# Tuning a two-helix minibinder against ZapA

The target is the cell division protein ZapA, from Alphaproteobacteria: MPNVEIEIGGRTYEVACKQGEESYLQAAAKALNTEASALVSQIGRLPEARMLLMAGLMLADRTVSLQERVSAAEARLAELENIPAPKPERVEVPVIPRAVTDSLAELAARTEALAEQVDEKLRSEET

The starting design is a 64-residue minibinder: SRRSRRSSAGRERAERRREKRAAEAAAARLLEEYRRAERRGGSPEELEETLRFLRFILRFLRML

Backbone model:
């Protein structure tokens, strides 16, 4: 059973995988590392568990966003083919987890609060 | 063993405070970057990516 070496957030791992599955593992690791290296570049080095958790959440968020974009593109394609698409009820039933919906509302509120905190910190640093 | 356990707990608390300060600094930089890009008419992709990152930094702060 071959071992594949992957890099996530500046950390190296050896992962055993079945022969012939190495490219899938490397592709998954690359996707995770895209998020992890962006995170580390902004915050600096993090404890491993925290880095992996945050990178995983960032990747999951991107996956949900891409799924939404694919759904929208498929709906637009149906319109361009002049096929009368039924208005399925499940279009109005979001698959989005409630935590994501709450996060978006919280982001709007926290963005205003953070901007105020940042302005206060900048003012303190001038004195 | 007691010294070892106390040393580990103290190290973890110090690390969390460092992470909090780093995340706050990153949030301030990302917010400023977003505002600058918005004023200069940055691409929608740039704006969305910066705001997405800011959202996760804010989430990270809530975890600390």

The site is mostly helical. ZapA offers a nonpolar patch that includes Ile43, Leu53, Met54, Leu57 and Met58, along with polar Gln42 and charged Arg50, Asp61 and Arg62. The binder's first helix runs past ZapA's Gln42, Ile43 and the loop holding Leu46 and Pro47, while its second covers the patch.

Every structure and outcome here is computed, with no affinity measured. Each design makes one edit to the incumbent, the best design so far.

## 1. Arg59→Lys

What happens when one positive side chain replaces another on the second helix?

Prediction: The design ranks about level with the start, which stays the incumbent. Arg59 has no steady contact with ZapA. Lysine rests against the target's Met54 in a shifted pose, without evident benefit.

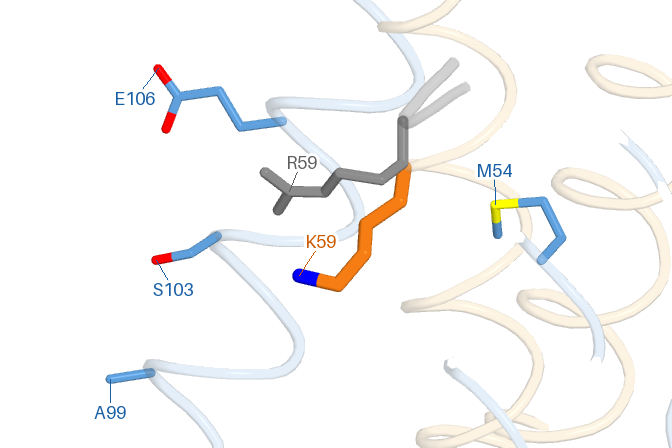
Arg59→Lys, with the old side chain in gray, the new one in orange, and ZapA's Met54, Ala99, Ser103 and Glu106 in blue. Here and below, any dashes link polar atoms that lie close in one sampled model; only those that persist from model to model count as bonds in the text.

## 2. Glu49→Gln

How does a neutral amide compare with this second-helix acid?

Prediction: It ranks worse. Glu49 forms a salt bridge with ZapA's Arg62, whereas glutamine finds no lasting partner. The pose also moves, so the lost bridge need not be the cause.

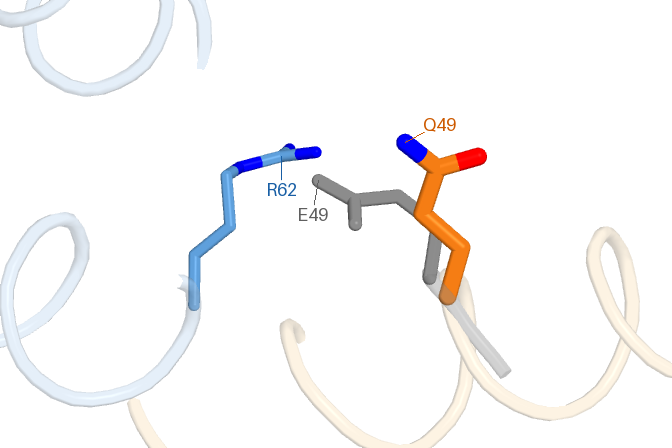
Glu49→Gln beside ZapA's Arg62, with the old binder overlaid on the new pose.

## 3. Arg62→Lys

What does lysine do near the end of the second helix?

Prediction: The ranking is essentially unchanged. Neither side chain at binder position 62 engages ZapA consistently, and the shifted pose trades some contacts elsewhere for others.

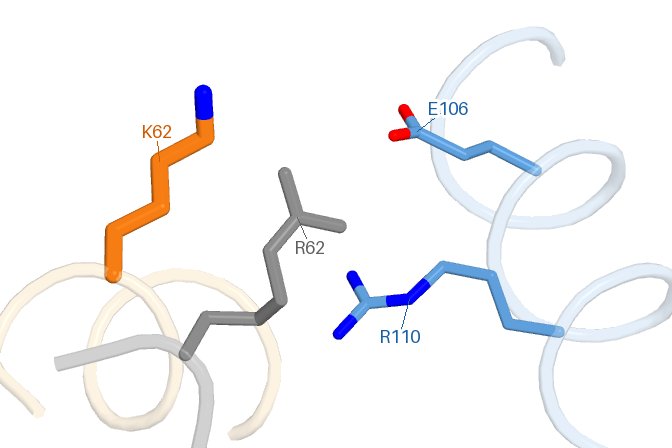
The binder's Arg62→Lys edit, with ZapA's Glu106 and Arg110.

## 4. Met63→Trp

How does a large ring fare at the binder's penultimate position?

Prediction: The edit is predicted to diminish binding. Met63 lies against ZapA's Leu53 and Met54, but tryptophan holds neither contact. Its rigid ring may fit poorly where a flexible chain can settle.

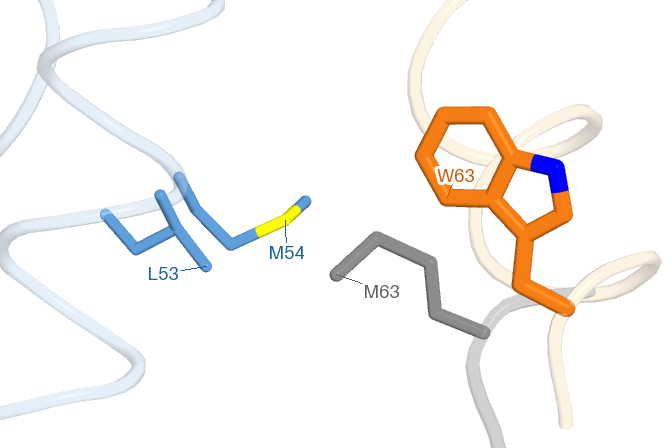
Met63→Trp, with ZapA's Leu53 and Met54.

## 5. Phe56→Leu

Can leucine stand in for an aromatic ring midway along the second helix?

Prediction: This design ranks far lower. Phe56 spans ZapA's Met54, Leu57, Met58 and Asp61. With leucine, the binder cannot be placed confidently, suggesting that the broad ring supplies an anchor that a smaller nonpolar group cannot.

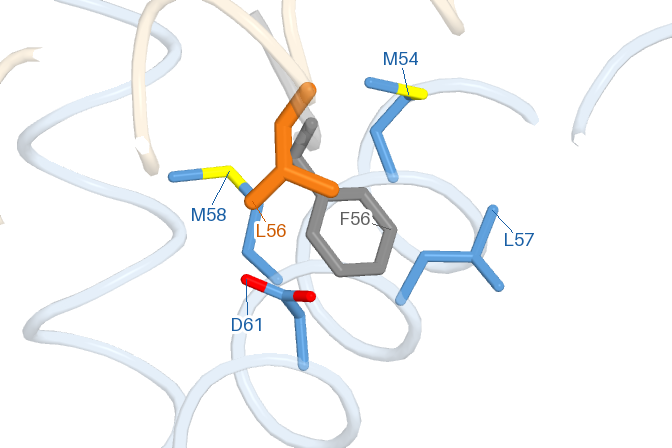
Phe56→Leu, with ZapA's Met54, Leu57, Met58 and Asp61.

## 6. Ala22→Ile

What comes of adding bulk at this first-helix position?

Prediction: Predicted affinity is lower. Ala22 sits against ZapA's Ile43, and the variant has no reliable pose. A branched side chain may crowd a spot suited to a methyl group, though the uncertain structure cannot confirm that.

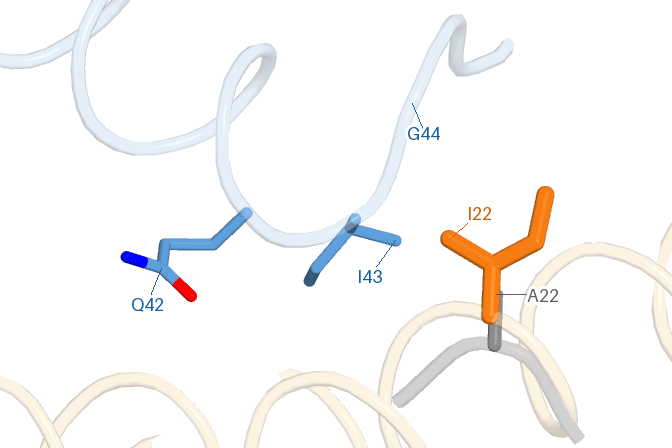
Ala22→Ile, overlaid on the earlier pose, with ZapA's Gln42, Ile43 and Gly44.

## 7. Phe53→Met

How does a flexible chain compare with this second-helix ring?

Prediction: The edit is predicted to boost binding greatly, and this design becomes the incumbent. Phe53 touches ZapA's Ala38, Leu39, Gln42 and Met58, and methionine keeps all but Leu39. The pose shifts, and the binder's Leu58 reaches the target's Leu107. The slimmer side chain may let the helix seat more comfortably.

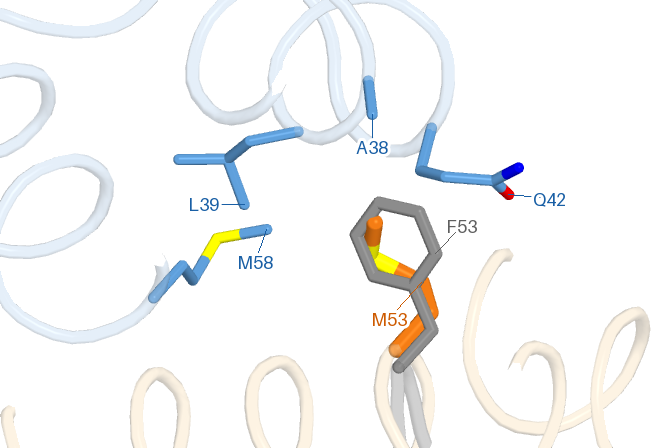
Phe53→Met, with ZapA's Ala38, Leu39, Gln42 and Met58, the old binder overlaid on the new pose.

## 8. Leu30→Gln

What does a polar side chain do here on the first helix?

Prediction: It ranks below the new incumbent. Leu30 packs against ZapA's Gln42, while glutamine hydrogen-bonds to it in a shifted pose. An exposed hydrogen bond competes with water, so it may not repay the lost packing.

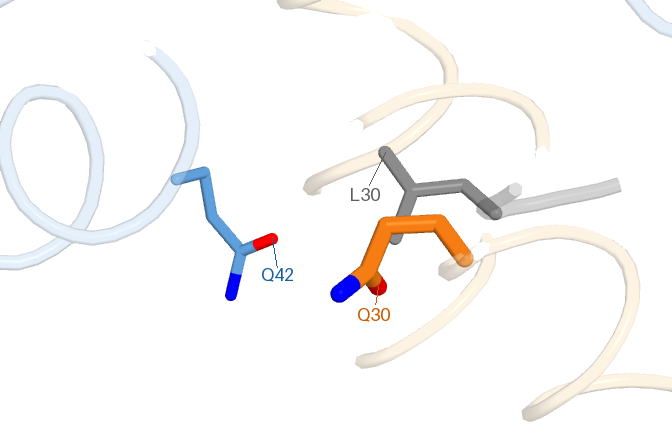
Leu30→Gln beside ZapA's Gln42.

## 9. Arg29→Tyr

Can tyrosine take arginine's place on the first helix?

Prediction: The design ranks much worse. Arg29 hydrogen-bonds to both the backbone and side chain of ZapA's Gln42, which tyrosine only grazes. Arginine's reach and multiple hydrogen-bond donors probably matter here.

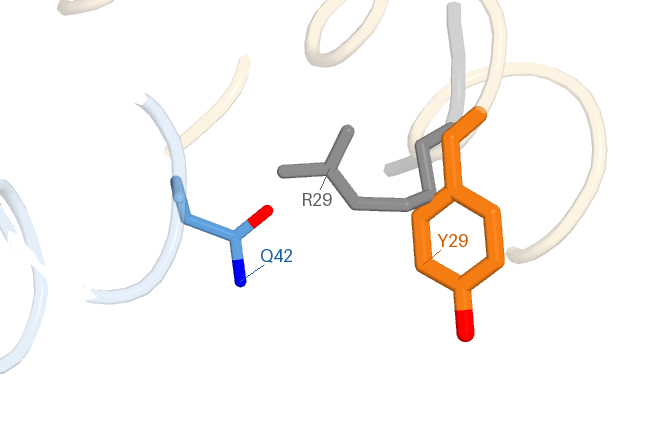
Arg29→Tyr beside ZapA's Gln42.

## 10. Leu64→Phe

What if the binder ends in an aromatic residue?

Prediction: Predicted affinity is lower. Leu64 leans on ZapA's Arg50, but phenylalanine hardly reaches it, and the binder's Phe60 loses the target's Leu46. The ring seems to disturb the local fit.

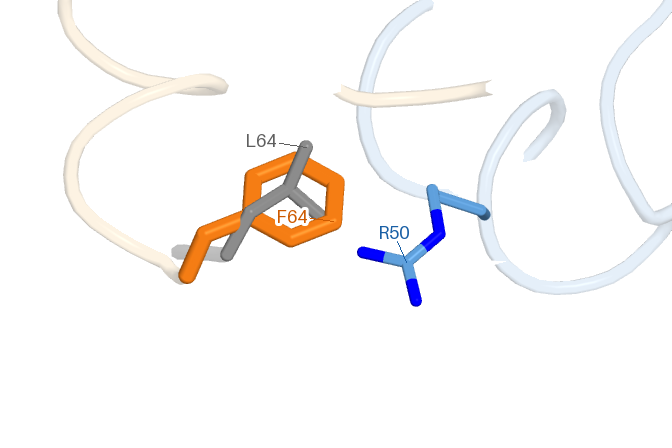
Leu64→Phe beside ZapA's Arg50, with the old binder overlaid on the new pose.

## 11. Met53→Ile

How does a branched side chain behave at binder position 53?

Prediction: It ranks lower. Methionine packs against ZapA's Ala38, Gln42 and Met58, while isoleucine merely brushes the first two. The contact between the binder's Leu58 and ZapA's Leu107 also disappears. Taken with phenylalanine, this suggests a preference for a long, unbranched chain.

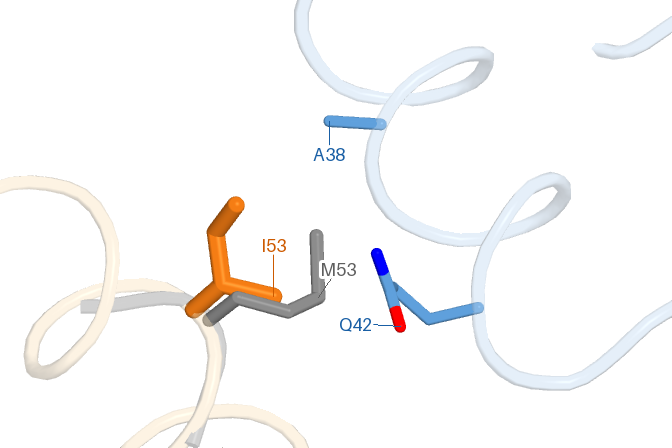
Met53→Ile, with ZapA's Ala38 and Gln42, the old binder overlaid on the new pose.

## 12. Arg52→Lys

Are the two positive residues interchangeable at this second-helix position?

Prediction: The swap is predicted to diminish binding sharply. Arg52 forms salt bridges with ZapA's Glu35 and Asp61, hydrogen-bonds to the backbone of its Met58, and lies against its Arg62 despite their like charges. Lysine only skims the target's Asp61 and Ser65. Arginine's flat guanidinium group can serve several partners at once, which lysine's single amine apparently cannot match.

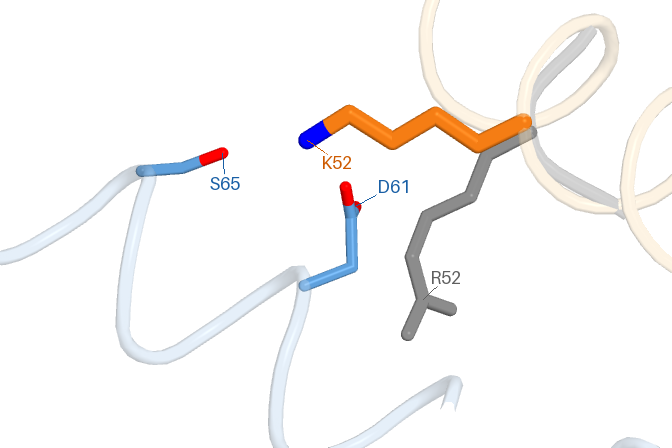
Arg52→Lys, with ZapA's Asp61 and Ser65, the old binder overlaid on the new pose.

## 13. Met63→Ala

What does a small side chain do at binder position 63?

Prediction: This design ranks worse. Alanine gives up methionine's contacts with ZapA's Leu53 and Met54, the pose moves, and the binder's Leu64 leaves the target's Arg50. With both a larger and a smaller replacement falling behind, methionine looks well matched to this spot.

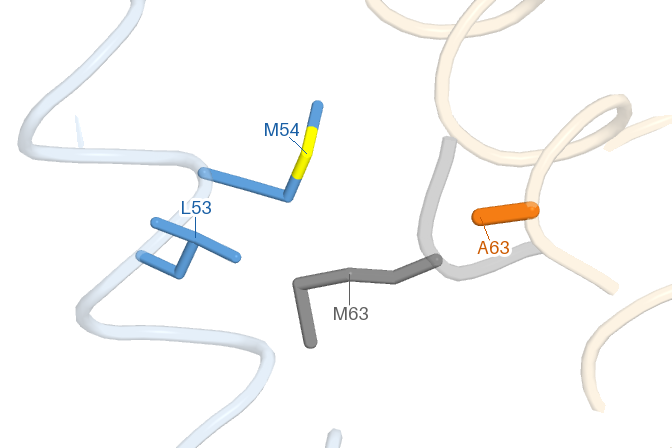
Met63→Ala, with ZapA's Leu53 and Met54.

## 14. Phe60→Glu

How does an acid compare with this ring late in the second helix?

Prediction: Predicted affinity is far lower. Phe60 covers ZapA's Ile43, Leu46, Arg50 and Met54. Glutamate makes a salt bridge with Arg50 and still touches Met54, but loses the other two. The binder's Phe56 and Met63 also let go of Met54. One ion pair seems poor compensation for a disrupted nonpolar cluster.

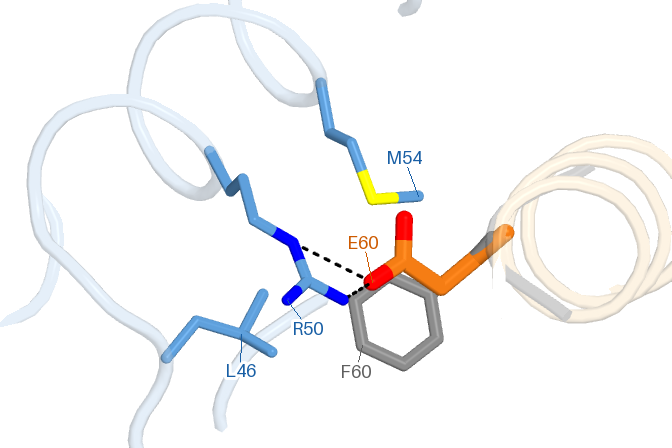
Phe60→Glu, with ZapA's Leu46, Arg50 and Met54, the old binder overlaid on the new pose.

## 15. Ile57→Asp

What is the effect of a negative charge midway along the second helix?

Prediction: The design ranks far worse. Ile57 packs against ZapA's Ile43 in the starting model, and with aspartate no trustworthy pose emerges. Placing a charge against a nonpolar surface is a plausible cause, as is aspartate's poor tendency to form helices.

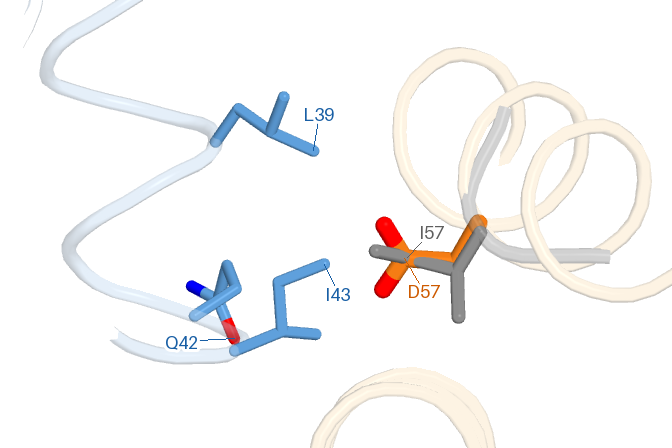
Ile57→Asp, overlaid on the earlier pose, with ZapA's Leu39, Gln42 and Ile43.

## 16. Glu49→Lys

What happens when the charge at binder position 49 is reversed?

Prediction: The ranking barely moves, and Glu49 stays. Lysine loses the salt bridge to ZapA's Arg62 and has no steady contact in the shifted pose. Glutamine lost the same bridge in an earlier incumbent and ranked worse. The contacts do not explain the difference, but the bridge appears dispensable here.

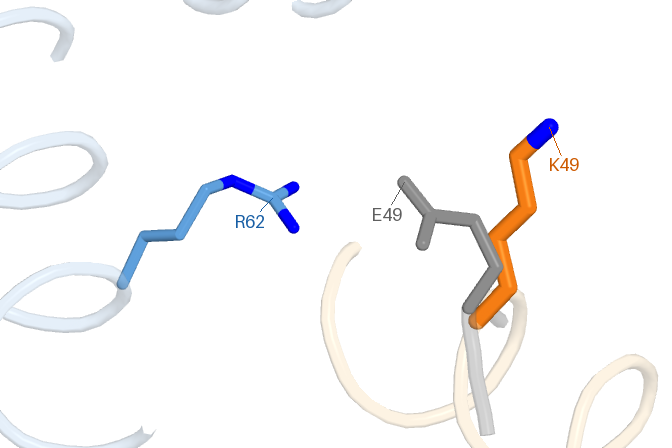
Glu49→Lys beside ZapA's Arg62.

## 17. Arg29→Trp

How does tryptophan fare at binder position 29?

Prediction: It ranks much lower. Like tyrosine, it makes only glancing contact with ZapA's Gln42 in place of arginine's hydrogen bonds, and here the pose shifts too. Both results suggest that aromatic bulk cannot replace those bonds.

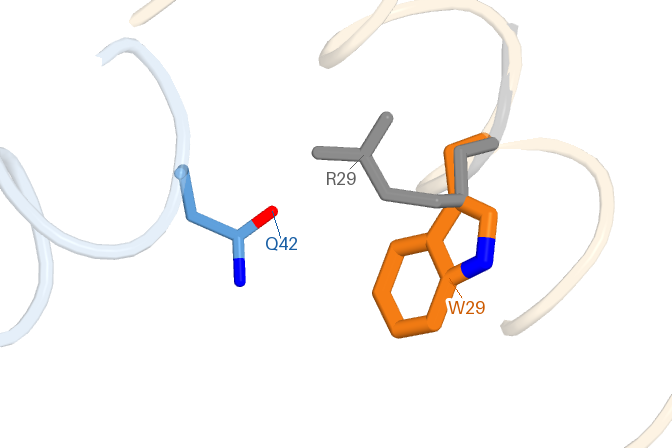
Arg29→Trp beside ZapA's Gln42, with the old binder overlaid on the new pose.

## 18. Glu19→Met

What does a nonpolar chain do in place of this first-helix acid?

Prediction: The edit is predicted to boost binding, making this design the incumbent. Glu19 touches ZapA's Leu46 and Pro47 and forms a salt bridge with its Arg50. Methionine packs against all three, probably suiting the nonpolar loop residues better. Elsewhere, the binder's Arg18 gains a hydrogen bond to the backbone of ZapA's Arg45, while its Phe60 and Leu64 lose contact with the target's Arg50.

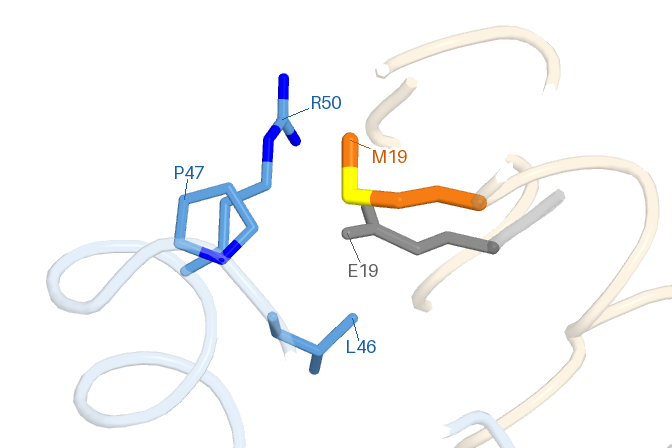
Glu19→Met, with ZapA's Leu46, Pro47 and Arg50.

## 19. Glu33→Lys

Does a charge reversal further along the first helix matter?

Prediction: The two designs rank about equally, and the incumbent stays. Neither side chain has a steady partner on ZapA. The pose shifts and the binder's Phe60 and Met63 pick up contacts with the target's Arg50, to no clear advantage.

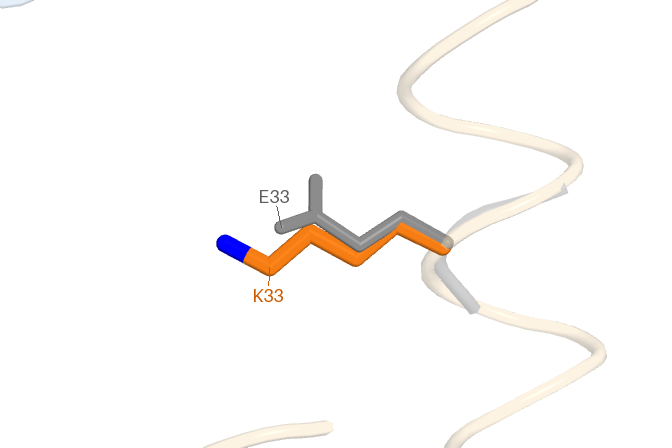
Glu33→Lys, with the old binder overlaid on the new pose and no ZapA residue close enough to draw.

## What ZapA wants from a binder

The best design carries Glu19→Met/Phe53→Met, ranks far better than the start, and has a confidently predicted interface.

Its sequence is: SRRSRRSSAGRERAERRRMKRAAEAAAARLLEEYRRAERRGGSPEELEETLRMLRFILRFLRML

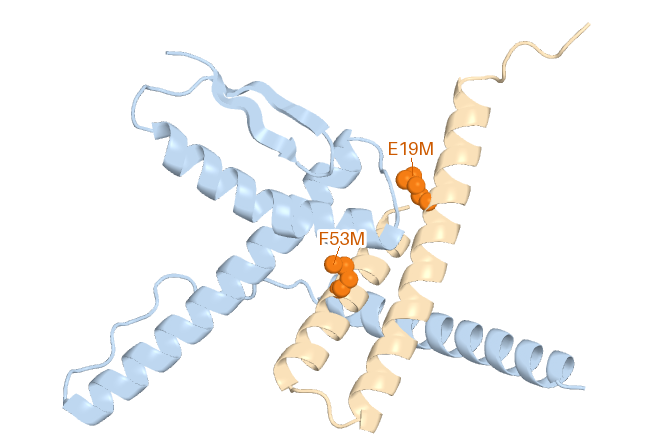
The final complex, with ZapA in pale blue, the binder in pale orange, and the changed side chains as orange spheres.

The predictions favor a nonpolar face on the binder's second helix: rings at Phe56 and Phe60 over the patch around ZapA's Met54, isoleucine at 57, and flexible methionines at 53 and 63. On the first helix, they favor methionine at 19 against the target's loop, a small alanine at 22, and leucine at 30.

Two binder arginines supply the key polar contacts. Arg29 holds ZapA's Gln42, and Arg52 links its Glu35, Asp61 and Met58 backbone. Binder positions 33, 59 and 62, which have no steady contacts to begin with, tolerate lysine.

The predictions argue against acids at binder positions 57 and 60, a smaller side chain at 56, lysine at 52, and extra bulk at 22, 63 or 64. They also disfavor aromatic residues at 29. At positions 19, 30 and 60, nonpolar packing ranks higher than the salt bridge or hydrogen bond offered by the polar alternative.